A tyrosine sat in a loop of the target, a GAF domain-containing protein from Acetobacteraceae, and around it a 76-residue minibinder gathered its first helix, its third helix and its tail. Every structure and binding effect here was predicted rather than measured, and could be mistaken.

The target read: MTTDLPPALIALARAAASEADPRAVFRAAEVANAALLGHRLFTILFVVPGGAEVERIHSSDPVAYPLTGRKHMGPTPWGDVVLKQGRTWLGNGMDDIRWAFYDHELIARLGCAACINIPVREGGEVVGTLNILDAADSYTDRDVATAEVIGGFLPGALRRAATLAAATTRD

The starting binder read: QKIEEDDLNEKQQDLYRQYLIDFDRVGSDAYKNRAFMDAQKARFERNLSPEEAALLIRYVEQRIEEGKENNNFFML

Predicted structure:
């Protein structure tokens, strides 16, 4: 009989409700993901309305995947799935990684060959992505469902992060 | 014919990783930016032997052609 919610998920829910600084929410999401799924790489992208620009606003490995500001994103097959259709993508093995990502050499160097990409949606619109990577064969459909729960706590923090970033870059 | 990642030595791989990071900052159209691409090639040439730089440049060109074929320059 299961009766306990995972402590890290409770902490994430509380952070999402109470933290004014969105970076605290992103950190709590990474902690929850580490406890519930595991990852070698965990990133969060903000998606500018319209989908033409994205920004990596959180990275578990800022040396390999630094925060770089907003960048233009042209249409890609991956973007059609995750950003345009708003569909979760689960990749396994380096053929999938090469299909999805131009930077597959960086991904492989981190020991990653499996990936979950969660479109973080609010009212049907994609406002960000949650990106979770580990070694081949690390993730199941059950893990995807768990990651979708984690992503569900992020829209408010993503909106606040967009407001803070816009104010900072104008100054 | 095709250059594999393992054909690159450690220093070439370090420069390639920095190239990818810089590419990501510019965005998916970085390969069309002549000033950007010329600066990257010059950096390879400054830091590598002529033979090493030429191999890395060919690898970059190969990867760009793959990206064009697959319509995919998206970086995580």
């Amino acid at each position: 009989m299961t009766t306990d919610l995972p402590p890290a998920l409770i902490a994430l829910a509380r952070a999402a409700a109470s933290e004014a600084d969105p970076r605290a929410v992103f950190r709590a999401a990474e902690v929850a993901n580490a406890a519930l799924l595991g990852h070698r790489l965990f990133t969060i992208l903000f998606v500018v309305p319209g989908g033409a620009e994205v920004e990596r606003i959180h990275s578990s490995d800022p040396v390999a995947y630094p925060l770089t500001g907003r960048k233009h994103m042209g249409p890609t097959p991956w973007g059609d799935v995750v950003l345009k259709q708003g569909r979760t993508w689960l990749g396994n093995g380096m053929d999938d990684i090469r299909w999805a990502f131009y930077d597959h050499e960086l991904i492989a160097r981190l020991g990653c060959a499996a990936c979950i990409n969660i479109p973080v949606r609010e009212g049907g619109e994609v406002v960000g992505t949650l990106n979770i990577l580990d070694a081949a064969d690390s993730y199941t459909d059950r893990d995807v469902a768990t990651a979708e729960v984690i992503g569900g706590f992020l829209p408010g923090a993503l909106r606040r992060a967009a407001t803070l970033a816009a104010a900072t870059t104008r100054d | 014919q095709k250059i594999e990642e393992d054909d690159l030595n450690e220093k070439q791989q370090d420069l390639y990783r920095q190239y990818l990071i810089d590419f990501d900052r510019v965005g998916s159209d970085a390969y069309k930016n002549r000033a950007f691409m010329d600066a990257q090639k010059a950096r390879f040439e400054r830091n590598l032997s002529p033979e090493e730089a030429a191999l890395l440049i060919r690898y970059v060109e190969q990867r760009i052609e793959e990206g064009k074929e697959n319509n995919n320059f998206f970086m995580l």

That tyrosine was the target's Tyr102. Each mutant was made from the best binder so far, which we'll call the template.

We began with I64V and L76P. Ile64, on the binder's third helix, had grazed Tyr102. Leu76, at the tip of the tail, had nestled among the target's Tyr65, Phe101, Ile107, Asn131 and Leu133, its backbone hydrogen-bonded to Arg56 and Asp103. With these swaps on the binder, predicted binding went sharply up, and both entered the template. Pro76 kept the pocket, though not Asp103 or Asn131, while the backbones of binder Val64 and Arg63 gained hydrogen bonds to Tyr102. Proline's ring may have steadied the tail, but neither swap was tested alone.

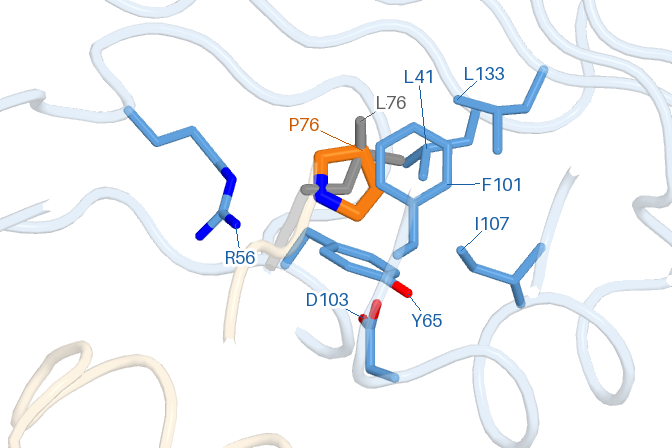
L76P, with the old side chain gray, the new one orange, and target residues including Arg56, Tyr65 and Phe101 blue. In every panel, a dashed line is a polar contact in that particular model; only those that persist from model to model count as bonds in the text.

F23Q changed a first-helix phenylalanine that had rested against the target's Tyr102. In simulations of the complex, this mutant was predicted to bind far less favorably than the template. It could not be placed reliably on the target, so we can only infer that a polar amide was a poor substitute for ring-against-ring packing.

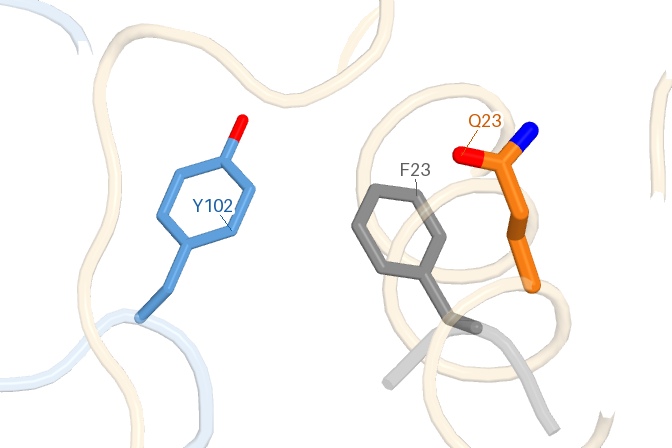
F23Q beside the target's Tyr102.

P76Y replaced the proline seated among the target's Tyr65, Phe101, Ile107 and Leu133. The model said this greatly weakened the interface. No trustworthy arrangement of the complex emerged; perhaps tyrosine was too bulky for the pocket, besides giving up proline's stiffness.

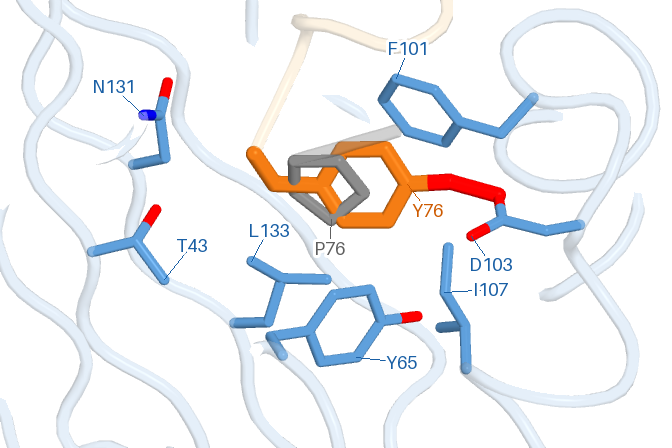
P76Y among target residues including Tyr65, Phe101, Ile107 and Leu133.

D29Y and P76V paired that same pocket position with a binder loop aspartate that had brushed the target's His72. Incorporating them was predicted to reduce affinity. Tyr29 leaned on His72, and Val76 kept the pocket contacts, reached Asn131 and added backbone hydrogen bonds to the target's Thr43 and Asp103. Those contacts did not explain the decline, though a looser tail might.

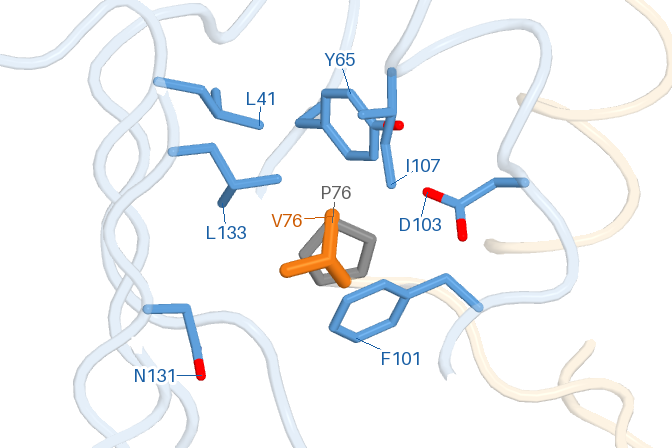
P76V with the target's Tyr65, Phe101, Asp103, Ile107 and their neighbours.

N71H altered a tail asparagine that had hydrogen-bonded to the backbone of the target's Pro75. With the template as the baseline, it lowered computed affinity steeply. The binder's placement became uncertain, leaving no new contacts to read. Possibly the histidine ring could not reproduce the geometry of the smaller amide.

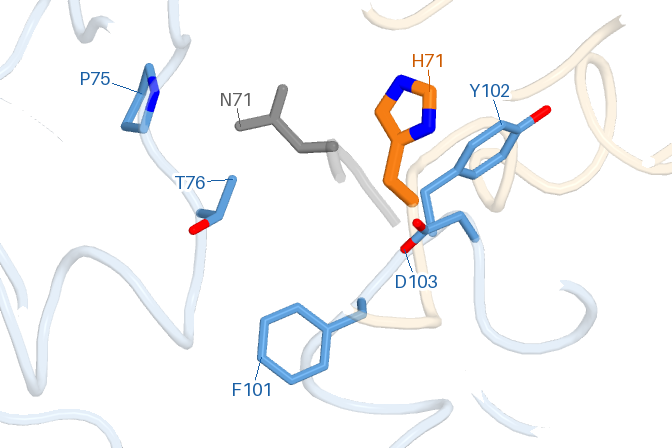
N71H, laid onto the earlier design's pose, near the target's Pro75, Thr76 and Tyr102.

R63D and F74Y came together. On the third helix, Arg63 had hydrogen-bonded to the target's Tyr102 and His104 and formed a salt bridge with Glu105. In the tail, Phe74 had lain against the target's Leu45, Met73, Trp78 and Phe101. With both on the binder, predicted binding went far down. Asp63 held no lasting contact, and Tyr74 shifted to Thr76 and Tyr102. A short acid could hardly replace arginine's reach toward Glu105, and the added hydroxyl may have suited the hydrophobic patch poorly; either could have been responsible.

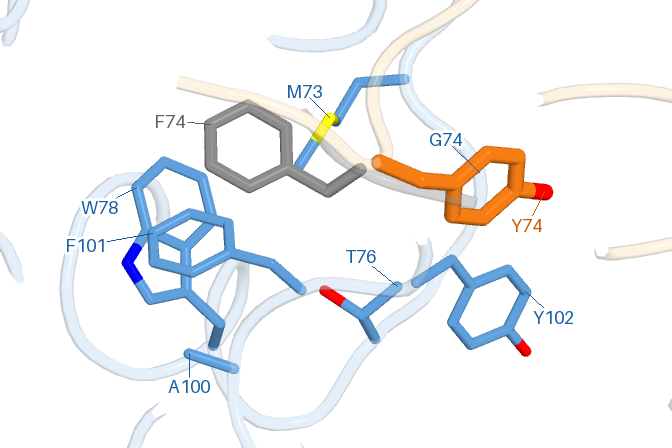
F74Y with target residues including Met73, Thr76, Trp78 and Tyr102.

R17E and F74R changed that phenylalanine along with first-helix Arg17, which had touched the target's Leu106 and the similarly charged Arg109. In simulations, the mutant was expected to bind about as favorably as the template, which stayed unchanged. Glu17 and the binder's Asp14 formed salt bridges with Arg109. Arg74 lay along Met73, Trp78 and Phe101 and hydrogen-bonded to the backbone of the target's Ala100. Its long chain may have stood in for the ring, or a gain at one position may have hidden a loss at the other.

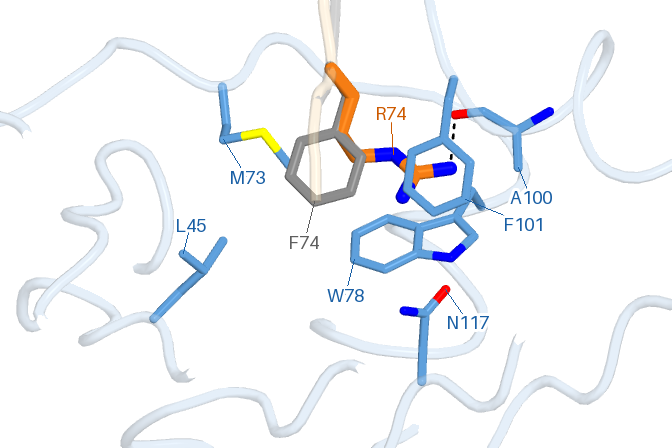
F74R with target residues including Met73, Trp78, Ala100 and Phe101.

R63V and N72S replaced the arginine bridging to Glu105 and a tail asparagine that had touched the target's Thr76 and bonded to the backbone of Trp99 and Ala100. According to the model, the interface weakened severely. Val63 retained only packing against Tyr102, while Ser72 found backbone hydrogen bonds along the target from Arg98 to Tyr102. Losing arginine's polar network was a plausible cause, though serine's share was unknown.

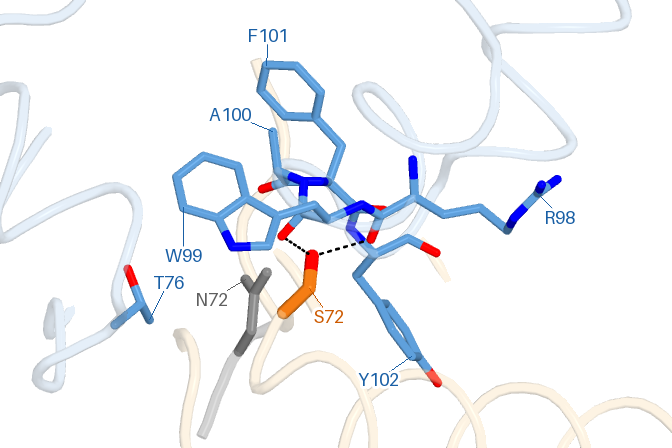
N72S beside the target's Thr76 and the stretch from Arg98 to Tyr102.

F73K and F74V exchanged neighbouring rings in the tail, one of which had lain on Tyr102 and the other on the patch around the target's Trp78. Incorporating them was expected to cut affinity heavily. Lys73 only skimmed the target's Thr76 and Tyr102; Val74 kept its backbone bond to Tyr102 but no longer reached Leu45. Thinner hydrophobic packing at either position could have accounted for it.

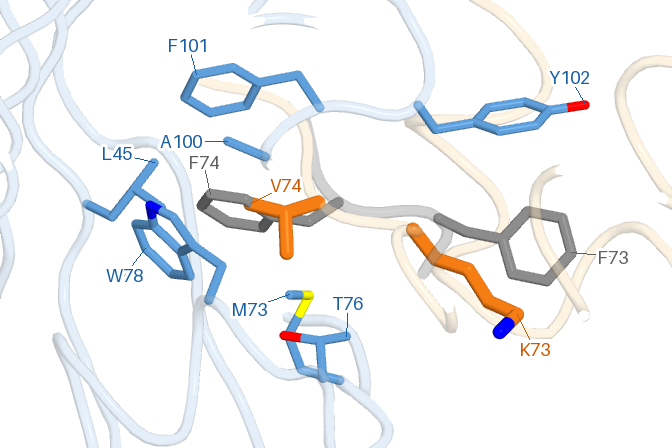
F74V and F73K with target residues including Leu45, Trp78 and Tyr102.

P76I took us back to the proline in the pocket of the target's Tyr65, Phe101, Ile107 and Leu133. Against the template, it lowered modelled affinity. Ile76 traded Leu133 for Asn131 and added a backbone bond to Asp103. Hydrophobic character alone was apparently not enough, which pointed to proline's shape or rigidity.

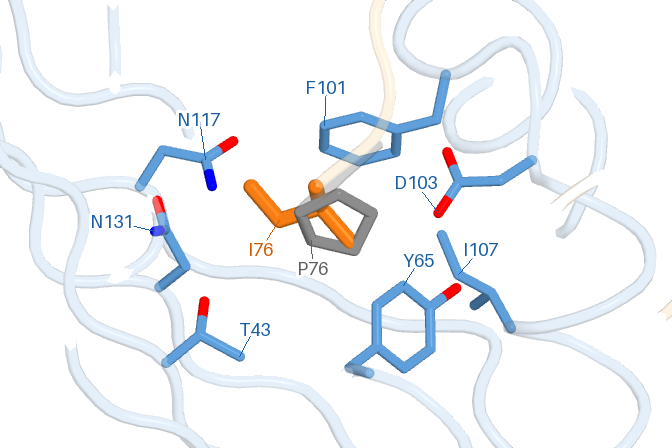
P76I among target residues including Tyr65, Phe101, Ile107 and Asn131.

P76T put a small polar side chain in place of that pocket-bound proline. With this swap on the binder, predicted binding went down. Thr76 bonded through its backbone to the target's Arg56 and Asp103 but packed only against Phe101, probably leaving much of the oily pocket unused.

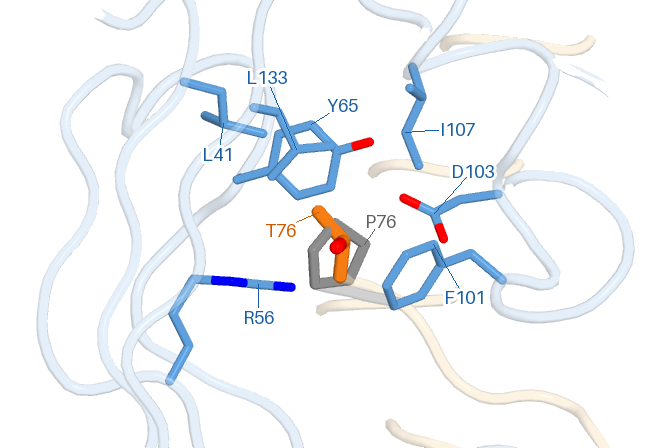
P76T with target residues including Arg56, Phe101 and Asp103.

E5F moved us to the binder's opening loop, where Glu5 had sat against the target's Glu105. In simulations, this mutant was predicted to bind more favorably than the template, and the swap was carried forward with Val64 and Pro76. Phe5 touched the same glutamate, while the binder's Met75 lost contact with Tyr102. Removing an acid from beside another acid, and offering a broad neutral surface instead, was a likely benefit.

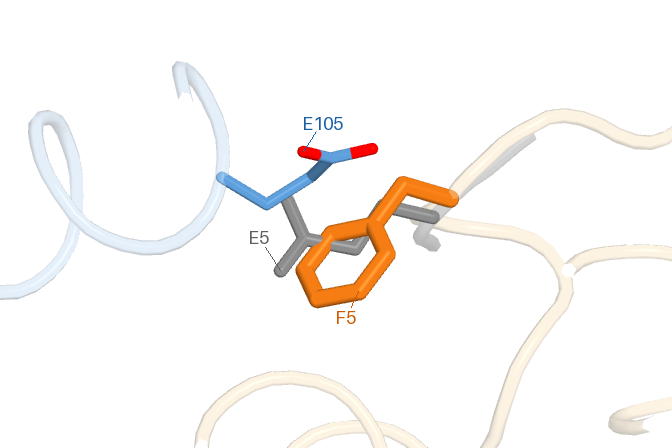
E5F beside the target's Glu105.

I21M and R63F changed a first-helix isoleucine that had touched the target's Ala64 and Leu106, and the arginine that had engaged Tyr102, His104 and Glu105. The model reported a much weaker interface. Met21 kept isoleucine's partners, whereas Phe63 merely rested on Tyr102. That suggested bulk could not replace arginine's charge and hydrogen bonds, although again the swap was not isolated.

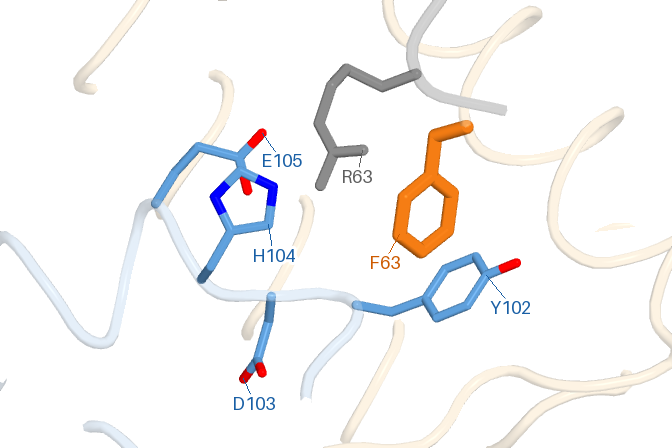
R63F with the target's Tyr102, Asp103, His104 and Glu105.

F5N and Y16K replaced rings in the opening loop and first helix that had both pressed against the target's Glu105. Incorporating the pair was predicted to reduce affinity greatly. Asn5 still touched Glu105, and Lys16 even formed a salt bridge with it, but contacts along the binder's first helix were reshuffled. Aromatic packing may have been worth more than a charge pair that had to compete with water.

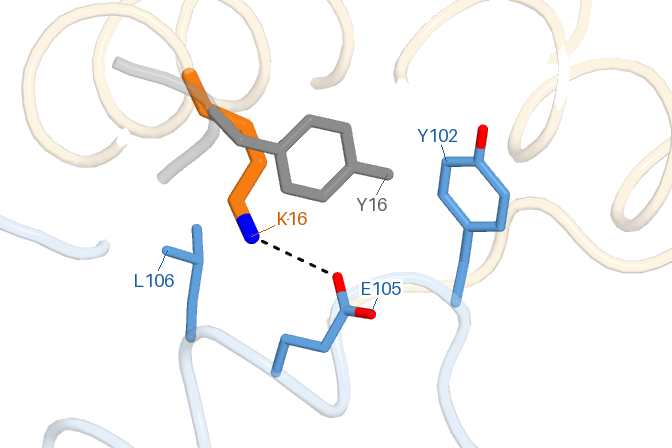
Y16K with the target's Tyr102, Glu105 and Leu106.

Y16A and D29R altered that same tyrosine on Glu105, plus Asp29, which in this template had touched and hydrogen-bonded to the target's His72. With the template as the baseline, computed affinity fell. Ala16 had no stable partner, and Arg29 lay against His72 without the hydrogen bond. Either loss could have mattered.

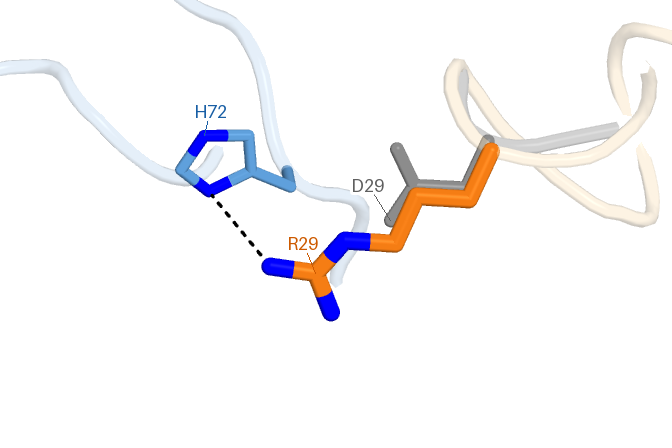
D29R beside the target's His72.

F73I and F74I revisited the tail rings. Phe73 had rested on Tyr102, and in this template Phe74 had reached the target's Leu45, Val54, Lys71, Trp78 and Leu83. With isoleucines on the binder, predicted binding went down. Ile73 stayed on Tyr102, Ile74 met Met73, Trp78 and Phe101, and the binder's Asn71 and Asn72 lost hydrogen bonds to the target's Pro75 and Ala100. The branched side chains may have unsettled the adjoining loop.

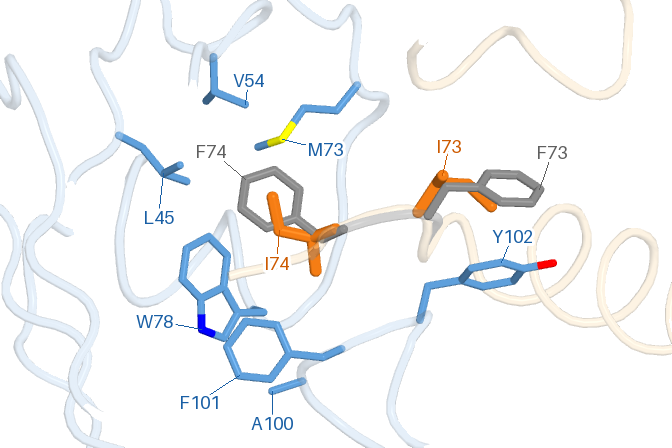
F74I and F73I with target residues including Met73, Trp78, Phe101 and Tyr102.

F23D and P76R introduced charges at Phe23, by then only lightly touching Tyr102, and at the proline in the hydrophobic pocket. In simulations, the mutant's computed binding was far less favorable than the template's. Asp23 scarcely reached the target's Lys71. Arg76 made backbone bonds to Thr43, Arg56 and Asp103 but kept only Phe101 as a packing partner. A long, charged side chain probably fitted that pocket poorly, and losing Phe23, costly earlier, may have contributed.

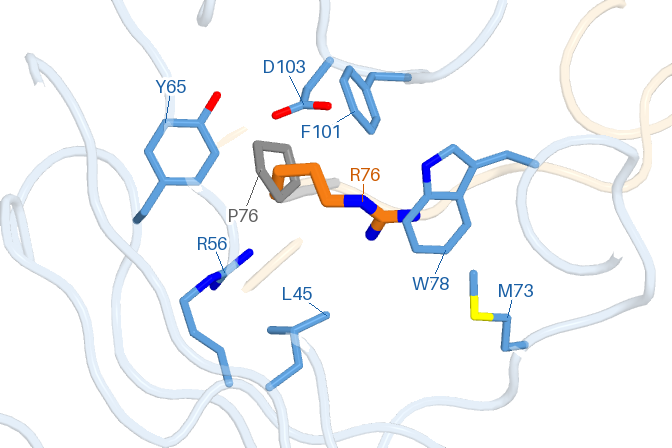
P76R with target residues including Arg56, Tyr65, Phe101 and Asp103.

The best design overall carried E5F, I64V and L76P, and was predicted to bind far better than the start, with a confidently modelled interface.

Its sequence read: QKIEFDDLNEKQQDLYRQYLIDFDRVGSDAYKNRAFMDAQKARFERNLSPEEAALLIRYVEQRVEEGKENNNFFMP

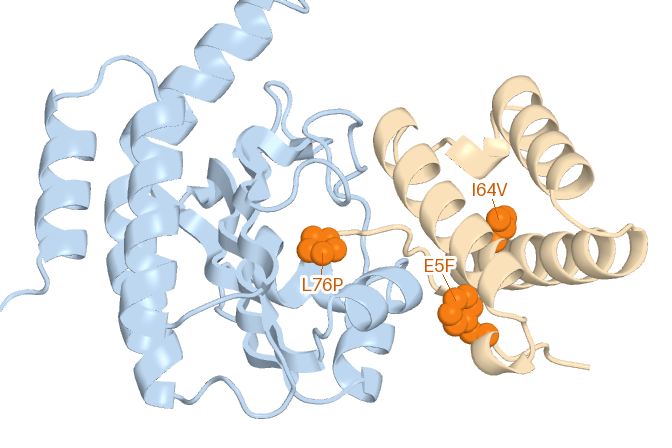
The whole final complex, with the target pale blue, the binder pale orange, and side chains that differ from the start as orange spheres.

So what did this target want? In the binder's tail, the predictions favored proline at 76, tucked among the target's Tyr65, Phe101, Ile107 and Leu133; branched, polar and bulky replacements all fared worse. They favored asparagine at 71, bonded to the target's backbone, and phenylalanines at 73 and 74, covering Tyr102 and the patch around Trp78, although arginine at 74 was tolerated alongside R17E.

Elsewhere, they favored the binder's Phe23 near Tyr102, and Arg63 spanning Tyr102, His104 and Glu105, with Val64 beside it. Around the target's Glu105 they preferred aromatic rings at binder positions 5 and 16. The evidence for 16, 63, 64, 73 and 74 came only from paired swaps. What the predictions argued against was placing an acid beside Glu105, putting polar or oversized groups in the proline's pocket, and assuming that an extra hydrogen bond or salt bridge would repay lost packing.